Designing a nanobody against a nuclease A inhibitor-like protein

The target is a bacterial nuclease A inhibitor-like protein, or possibly one domain of it.

Target sequence: MNGIDQLKKSSEGLLWISEANYPFEIFTWDNTDILTSALVLKRAGYPPDTPIEVQTLDQFFAPATTEEDWHNEAEKAQVKQYQALEQTLSDCLTDIQVYRLGSTTIDIYIAGKTAEGTVAGLSTKVVET

Starting nanobody: QVQLVETGGGLVQPGGSLKLSCAASGSTSSIYPMGWYRQAPGKQRELVATMNTEGGINSEDSVKGRFTISRDNAKNTVYLQMNSLKPEDTAVYYCNAVLDFMGTERYWGQGTQVTVSS

The predicted pose of the binder on its target:
Amino acid sequence: MNGIDQLKKSSEGLLWISEANYPFEIFTWDNTDILTSALVLKRAGYPPDTPIEVQTLDQFFAPATTEEDWHNEAEKAQVKQYQALEQTLSDCLTDIQVYRLGSTTIDIYIAGKTAEGTVAGLSTKVVET
Amino acid sequence: QVQLVETGGGLVQPGGSLKLSCAASGSTSSIYPMGWYRQAPGKQRELVATMNTEGGINSEDSVKGRFTISRDNAKNTVYLQMNSLKPEDTAVYYCNAVLDFMGTERYWGQGTQVTVSS
């Protein structure tokens, strides 16, 4: 099972939770371009002057992978699912960065490099008012 | 939006008791985690006790056996019964409610001062 198949299995059925919940989608970019904010904007179909922020994988996942004092058993199990997804991303991709495109309904690209050197990862959406 | 109002703080002698109340308003329906945190001068805010949506309790070891958290869901009110109070319990006590799994929609009351002193 290749790294993309592992990402698909780990993300299947899981939603990123914000003001609206969105699934994770696989992306692969079949070129050898260097991973940059400009590349992400271009591939996502955004104008080059679109607001974009970058954060680490740990920063993005921290709210979802941290067990809290007030979590019930179902929520603790969900934390384990997010922890497994973050680990799969780290196992399958190198040089991972999380790109946040736009405002209000923010497109998220969790992007890194495969063993073959291509850019791939997961995308989702975050709604912030 | 949820608004939290704490009452019941005050000055008490060591060994005494206090009961804190926190009434929540502005939320329309669901039972959500609520709890108590405290902050002494120059220290970080720390957990005292929380109650999750299912009534499960998590409390700090130093208060177990002395403090009891309870909730009246009909009134959207959480209580903290504080017995055998010690000077080290002196702090501002804050009520907290968390409306989402990731803790991004979290509300705090203004706090109520508890002072344990001769």
């Amino acid at each position: 099972m290749n790294g993309i198949d592992q990402l698909k299995k780990s993300s299947e059925g899981l939603l990123w939770i914000s003001e609206a919940n969105y699934p994770f989608e696989i992306f692969t970019w079949d070129n050898t371009d260097i991973l940059t904010s400009a590349l992400v904007l271009k591939r996502a179909g955004y104008p080059p002057d679109t607001p974009i922020e970058v954060q680490t994988l740990d920063q993005f996942f921290a709210p979802a992978t941290t067990e809290e004092d007030w979590h019930n058993e179902a929520e603790k199990a969900q934390v384990k699912q997010y922890q497994a997804l973050e680990q799969t991303l780290s196992d399958c991709l190198t040089d991972i960065q999380v790109y946040r495109l736009g405002s209000t309904t923010i497109d998220i690209y969790i992007a890194g490099k495969t063993a073959e050197g291509t850019v791939a990862g997961l995308s989702t959406k975050v709604v912030e008012t | 939006q949820v608004q939290l109002v704490e009452t019941g703080g005050g000055l008490v002698q060591p060994g005494g008791s206090l009961k804190l109340s926190c009434a929540a308003s502005g939320s329309t329906s669901s039972i959500y985690p609520m709890g108590w945190y405290r902050q002494a001068p120059g220290k970080q805010r720390e957990l005292v006790a929380t109650m999750n949506t299912e009534g499960g309790i998590n409390s700090e070891d130093s208060v177990k056996g002395r403090f009891t958290i309870s909730r009246d869901n009909a009134k959207n009110t959480v209580y903290l019964q504080m017995n055998s109070l010690k000077p080290e319990d002196t702090a501002v006590y804050y009520c907290n409610a968390v409306l989402d799994f990731m803790g991004t929609e979290r509300y705090w009351g203004q706090g109520t001062q508890v002072t344990v002193s001769s």

Numbering runs sequentially along each chain, not by an antibody scheme. The target's site comprises loop residues Trp16 to Ser18 and Glu68 to Asn72, with helical Pro63, Ala64, Glu75, Gln78, Val79 and Tyr82. All structures and effects here come from computation, not experiment. Each design is compared with the reference, the best design so far. Mutations are always in the nanobody, whose binding loops are called CDRs.

1. Should threonine 50 to glutamine with glycine 103 to glutamine be considered a gain-of-binding design? Result: No, it loses much of its predicted binding. Thr50 in CDR2 grazes the target's Asp69 and Trp70, and Gly103 in CDR3 grazes Trp70. The mutant has no reliable placement on the target. Either glutamine may be too long for its space.

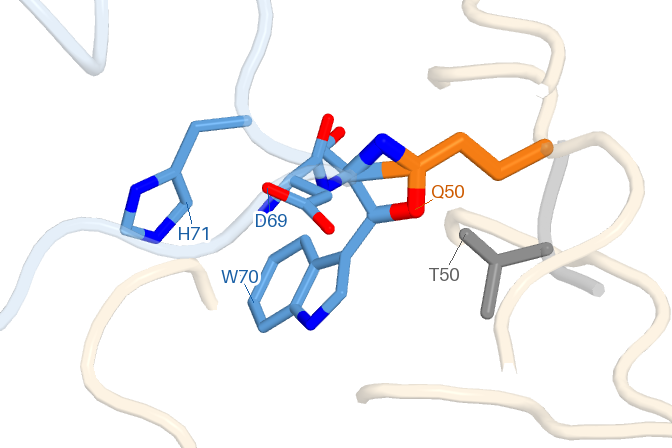
Threonine 50 to glutamine beside target Asp69, Trp70 and His71, with the old side chain gray, the new orange and the target's residues blue. Each close-up shows one of several predicted models, with close polar atoms joined by dashes; only those that persist from model to model count as bonds in the text.

2. Is glycine 103 to phenylalanine harmful or helpful? Result: Very harmful, the model suggests. Glycine's faint contact with the target's Trp70 gives way to an uncertain complex. A ring may crowd this spot, or CDR3 may need a backbone shape that glycine adopts easily.

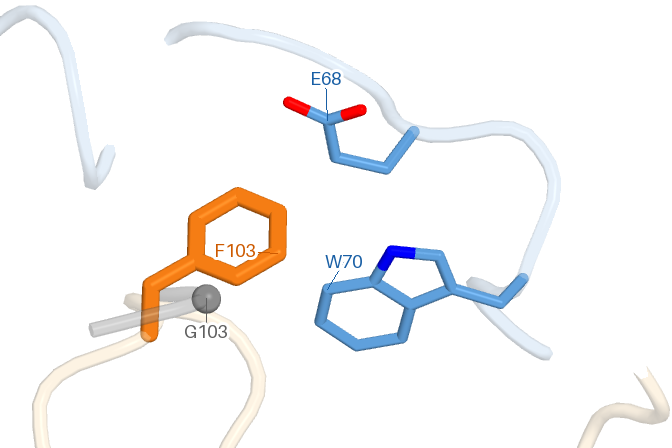
Glycine 103 to phenylalanine, with target Glu68 and Trp70.

3. Do threonine 50 to isoleucine, asparagine 52 to leucine and methionine 102 to valine make a better binder? Result: No, a worse one is predicted. In the reference, Thr50 and Asn52 of CDR2 sit by the target's Trp70, while Met102 of CDR3 rests against its Trp16, Ile17, Pro63 and Ala64. Valine may be too short for that nonpolar patch, but without a dependable pose the cause stays open.

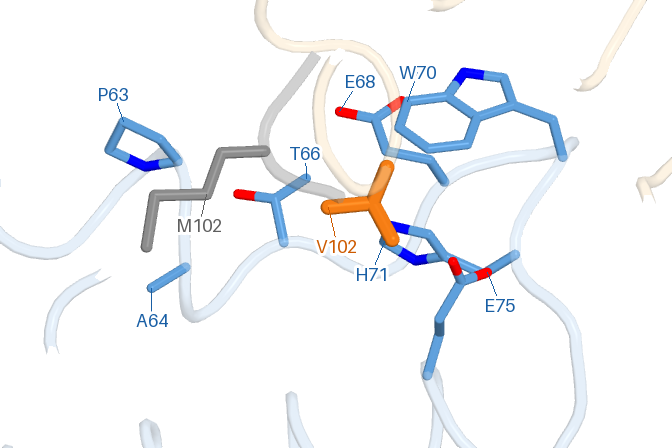
Methionine 102 to valine, overlaid on the earlier pose, with target residues including Pro63, Ala64 and Trp70.

4. Should asparagine 58 to phenylalanine count as a gain in binding? Result: No, the predicted effect is neutral. This CDR2 position trades a hydrogen bond to the backbone of the target's Asp69 for packing against that residue. The nanobody's Asn52 also gains a hydrogen bond to the backbone of target His71, so the changes may cancel.

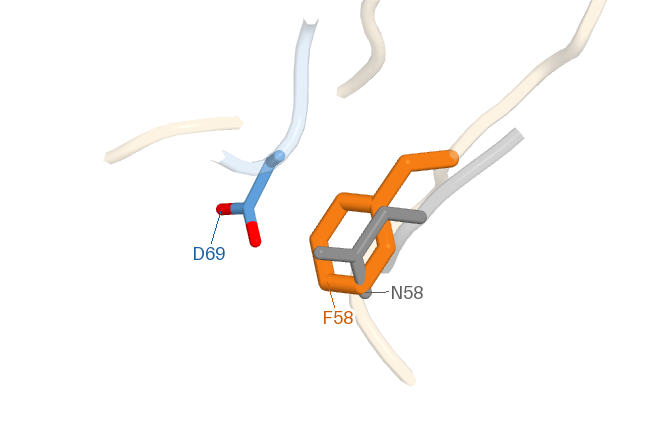
Asparagine 58 to phenylalanine, with target Asp69.

5. Is asparagine 58 to lysine with aspartate 100 to glycine harmful or helpful? Result: Harmful, as modelled. Lys58 replaces the backbone hydrogen bond with packing and a salt bridge to the target's Asp69, which loses contact with framework Leu47. The nanobody's Phe101 newly reaches target Ala64. Position 100 in CDR3 only brushes Trp70 either way, though glycine might loosen the loop.

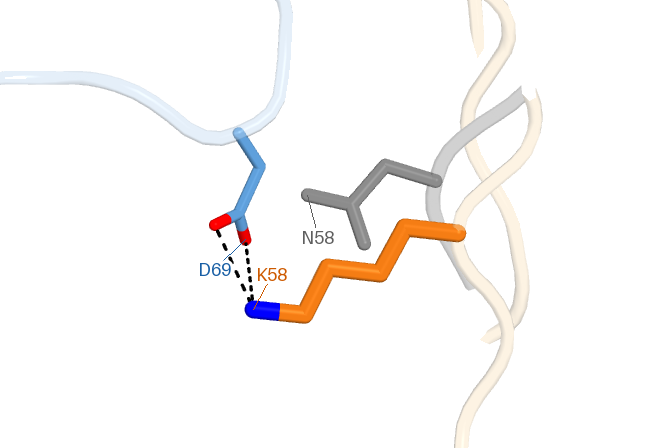
Asparagine 58 to lysine, with target Asp69.

6. Do asparagine 52 to phenylalanine and phenylalanine 101 to glutamine make a better binder? Result: No, a far worse one by prediction, with no settled pose. The reference's Phe101, in CDR3, lies against the target's His71, Glu75, Gln78, Val79 and Tyr82. Glutamine gives up that broad ring surface, while a ring at 52 may crowd Trp70. Either could be responsible.

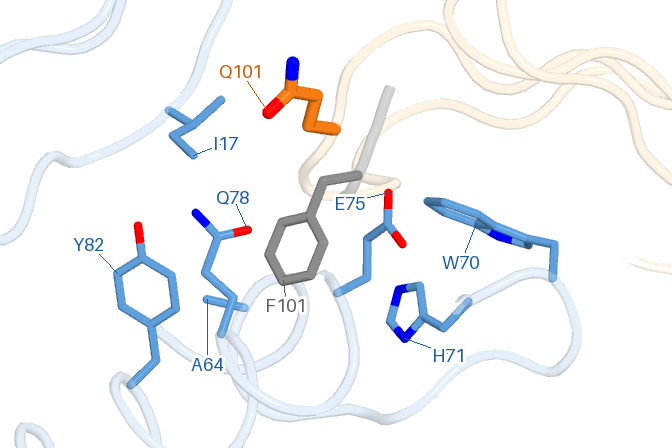
Phenylalanine 101 to glutamine, with target residues including His71, Glu75, Gln78 and Tyr82.

7. Should asparagine 52 to aspartate, glutamate 54 to proline and asparagine 58 to threonine be considered a gain-of-binding combination? Result: No, computed binding falls sharply. These CDR2 residues originally meet the target's Trp70, Asn72 and Asp69, respectively, and the mutant cannot be placed reliably. Aspartate brings negative charge toward an acidic surface and proline constrains the backbone, but no effect is isolated.

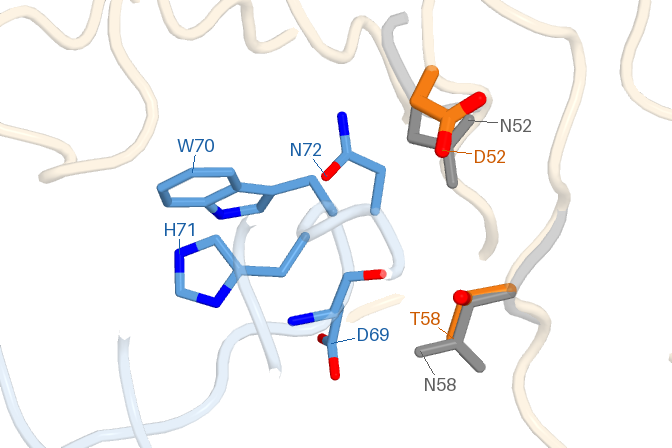
Asparagine 52 to aspartate and asparagine 58 to threonine, overlaid on the earlier pose, with target Asp69 to Asn72.

8. Is asparagine 52 to threonine harmful or helpful? Result: Very harmful in the prediction. Asn52 leans on the target's Trp70, and this mutation alone leaves the binding position uncertain. Every replacement tried here has fared poorly, suggesting that asparagine's particular shape and neutral amide matter.

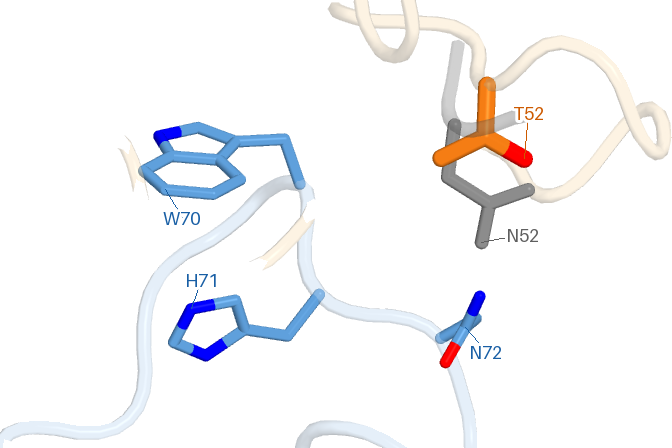
Asparagine 52 to threonine, overlaid on the earlier pose, with target Trp70, His71 and Asn72.

9. Do proline 33 to phenylalanine and phenylalanine 101 to leucine make a better binder? Result: No, a much worse one is expected, and no convincing complex emerges. Pro33 in CDR1 already touches the target's Trp70, so a ring may not fit. Leucine also offers the helix around Gln78 less surface than Phe101 does.

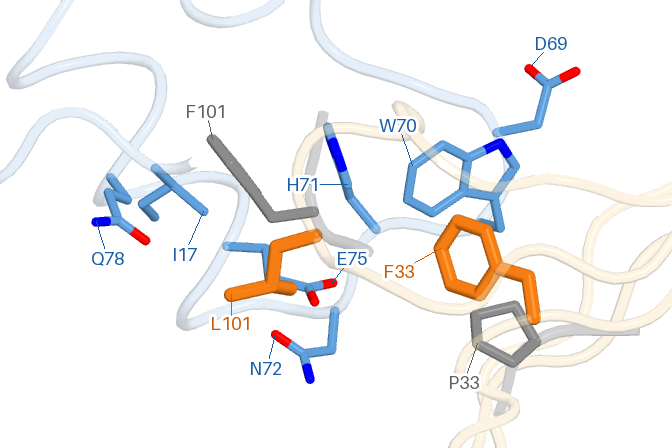
Phenylalanine 101 to leucine and proline 33 to phenylalanine, overlaid on the earlier pose, with target residues including Trp70, Glu75 and Gln78.

10. Should threonine 50 to valine be considered a gain-of-binding mutation? Result: Yes, it gains predicted binding and becomes the reference. Threonine only skims the target's Asp69 and Trp70, whereas valine packs against both. Swapping a hydroxyl for a methyl probably suits the tryptophan ring without the added bulk of glutamine or isoleucine.

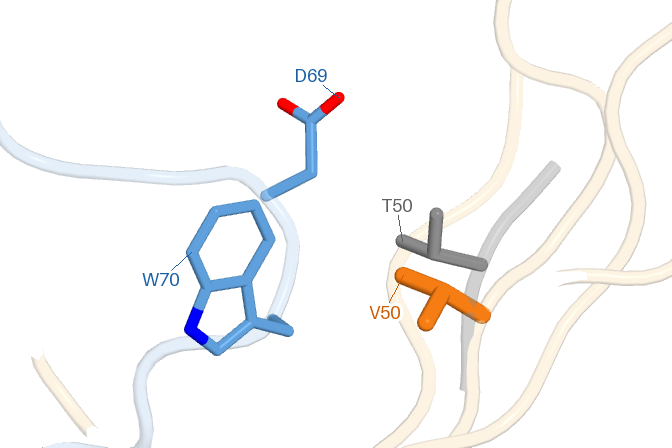
Threonine 50 to valine, with target Asp69 and Trp70.

11. Is asparagine 58 to lysine, on its own, harmful or helpful? Result: Neither, according to the model, so the reference stays. Lysine again exchanges the backbone hydrogen bond for packing and a salt bridge with the target's Asp69, apparently an even trade. This points to Gly100 as the cost in design 5, although the reference has since changed.

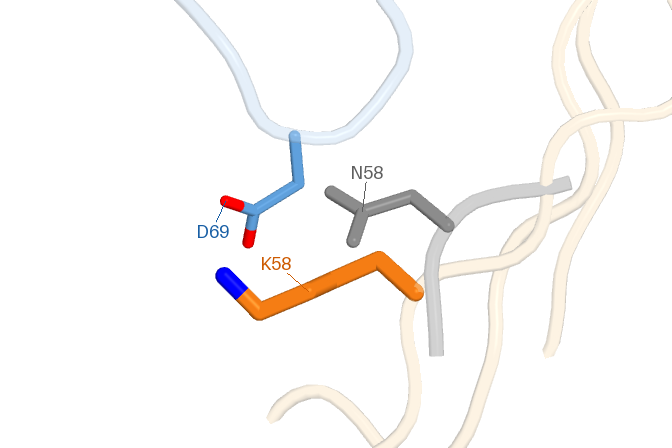
Asparagine 58 to lysine, with target Asp69.

12. Do valine 98 to asparagine, aspartate 100 to serine and arginine 106 to aspartate make a better binder? Result: No, predicted binding is worse. All are in CDR3. Asn98 still meets the target's Trp70, but with a polar group, and Ser100 remains marginal. Asp106 loses arginine's contact with Trp70 and reverses the charge near an acidic loop, a plausible but unproven cause.

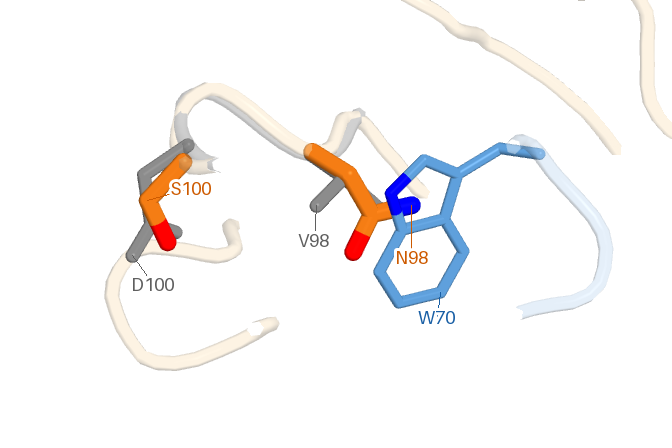
Valine 98 to asparagine and aspartate 100 to serine, with target Trp70.

13. Should valine 50 to threonine with glycine 103 to valine count as a gain in binding? Result: No, the computed loss is large, and the pose is unresolved. The reversion undoes the improved packing on the target's Asp69 and Trp70. Since the starting design docks with Thr50, Val103 is the likelier disruption, consistent with a need for glycine there.

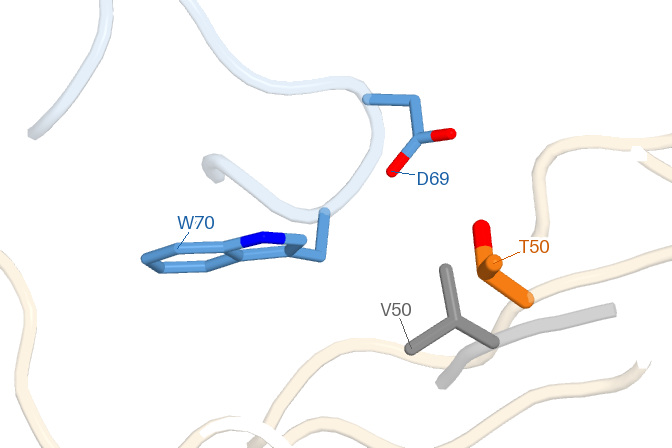
Valine 50 to threonine, with target Asp69 and Trp70.

14. Is phenylalanine 101 to valine with methionine 102 to phenylalanine harmful or helpful? Result: Helpful, the model suggests, and this becomes the reference. Val101 keeps its backbone hydrogen bond to the target's His71 but packs only against Glu75, and the nanobody's Arg106 leaves Trp70. Phe102 retains methionine's contacts with target Trp16, Ile17, Pro63 and Ala64 and adds Tyr82. The new ring may fill this patch well enough to offset the losses.

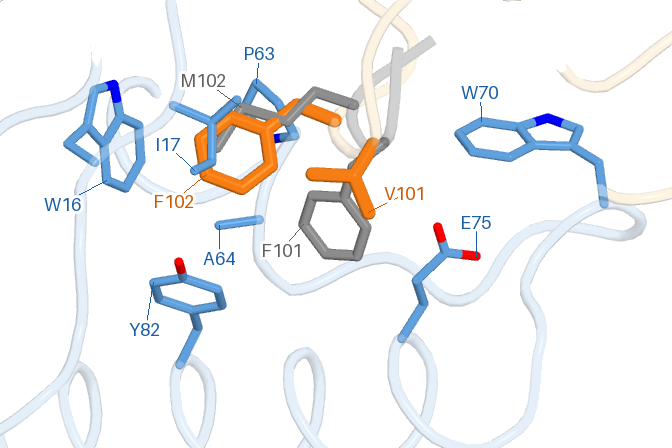
Phenylalanine 101 to valine and methionine 102 to phenylalanine, with target residues including Trp16, Ile17, Pro63, Ala64 and Tyr82.

15. Do proline 33 to valine, valine 101 to phenylalanine and threonine 104 to arginine make a better binder? Result: Yes, they are predicted to, giving a new reference. Val33 maintains contact with the target's Trp70. Phe101 loses the backbone bond to His71 but spreads across Ile17, Trp70, Glu75, Gln78, Val79 and Tyr82. In CDR3, Thr104 merely brushes Pro63, whereas Arg104 hydrogen-bonds to Ile17's backbone. The nanobody's Tyr32 gains contacts with Trp70 and Glu75, while its Leu47 and Val50 leave Asp69. The interface seems to resettle, and no single mutation can take the credit.

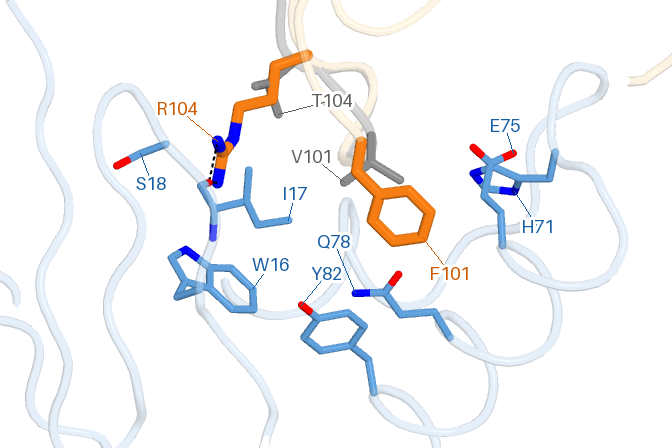
Valine 101 to phenylalanine and threonine 104 to arginine, with target residues including Ile17, Glu75, Gln78 and Tyr82.

16. Should tyrosine 32 to aspartate with asparagine 58 to isoleucine be considered a gain-of-binding design? Result: No, predicted binding drops steeply. Tyr32 in CDR1 packs against the target's Trp70 and hydrogen-bonds to Glu75, whereas aspartate puts a like charge beside that glutamate. Ile58 keeps its packing along Trp70 to Asn72 but cannot make asparagine's hydrogen bonds to the backbone of Asp69 and His71. The nanobody's Asn52 also loses its bond to Glu75. Repulsion and lost bonds may both contribute.

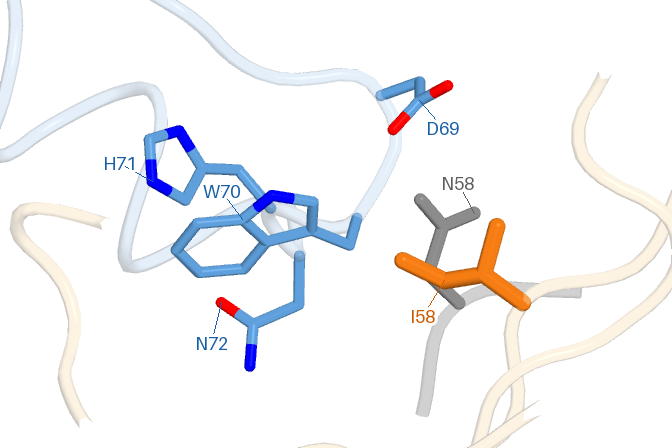
Asparagine 58 to isoleucine, with target Asp69, Trp70, His71 and Asn72.

17. Is phenylalanine 101 to tyrosine harmful or helpful? Result: Very harmful, as computed. Tyrosine gains a hydrogen bond to the target's Gln78 but loses contact with Trp70, Val79 and Tyr82. The nanobody's Asp100 and Arg104 also let go of target Ile17. The added hydroxyl probably stops the ring from seating fully, shifting its neighbours.

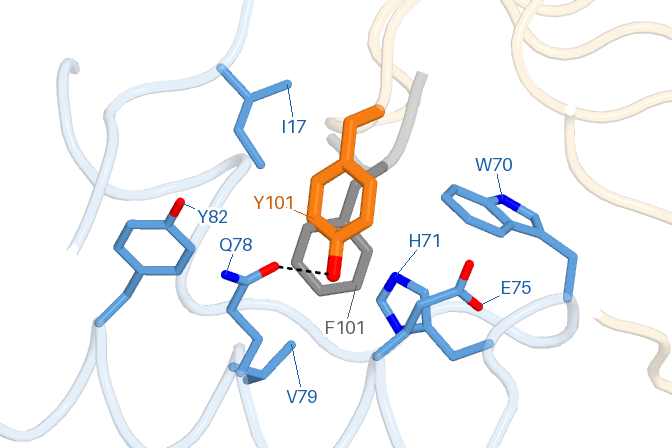
Phenylalanine 101 to tyrosine, with target residues including Trp70, Gln78, Val79 and Tyr82.

Design 15 is the best overall, with a confidently modelled interface and far better predicted binding than the start. It carries Val33, Val50, Phe102 and Arg104, with the original Phe101 restored.

Final nanobody: QVQLVETGGGLVQPGGSLKLSCAASGSTSSIYVMGWYRQAPGKQRELVAVMNTEGGINSEDSVKGRFTISRDNAKNTVYLQMNSLKPEDTAVYYCNAVLDFFGRERYWGQGTQVTVSS

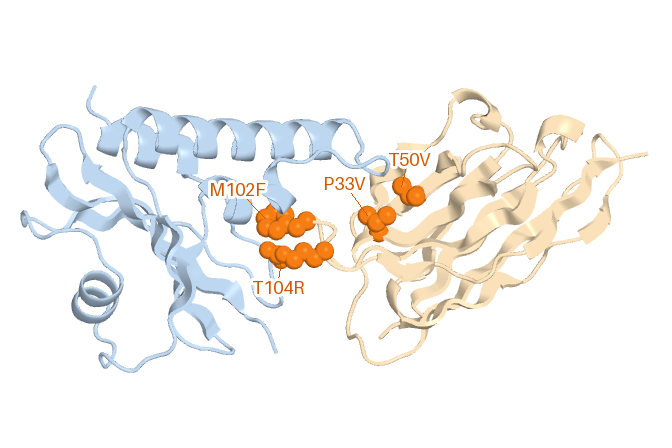
The final complex, with the target pale blue, the nanobody pale orange and side chains that differ from the start as orange spheres.

The predictions favor a binder that surrounds the target's Trp70 with compact nonpolar residues, here Val33, Val50 and Val98, supported by Leu47 and Tyr32. They also favor adjacent rings in CDR3: Phe101 against the helix from Glu75 to Tyr82, and Phe102 on the patch formed by Trp16, Ile17, Pro63 and Ala64.

Around this core, the preferred design offers hydrogen bond donors and positive charge. Its Tyr32 and Asn52 meet the target's Glu75, its Tyr37 and Arg106 meet Asp69, and its Asn58 and Arg104 bond to target backbone. The predictions argue against replacing Asn52 or Gly103 and against tyrosine at 101. Less firmly, since these were tried only in combination, they discourage bulk at 33 or 50 and new negative charge near the target's Asp69 or Glu75.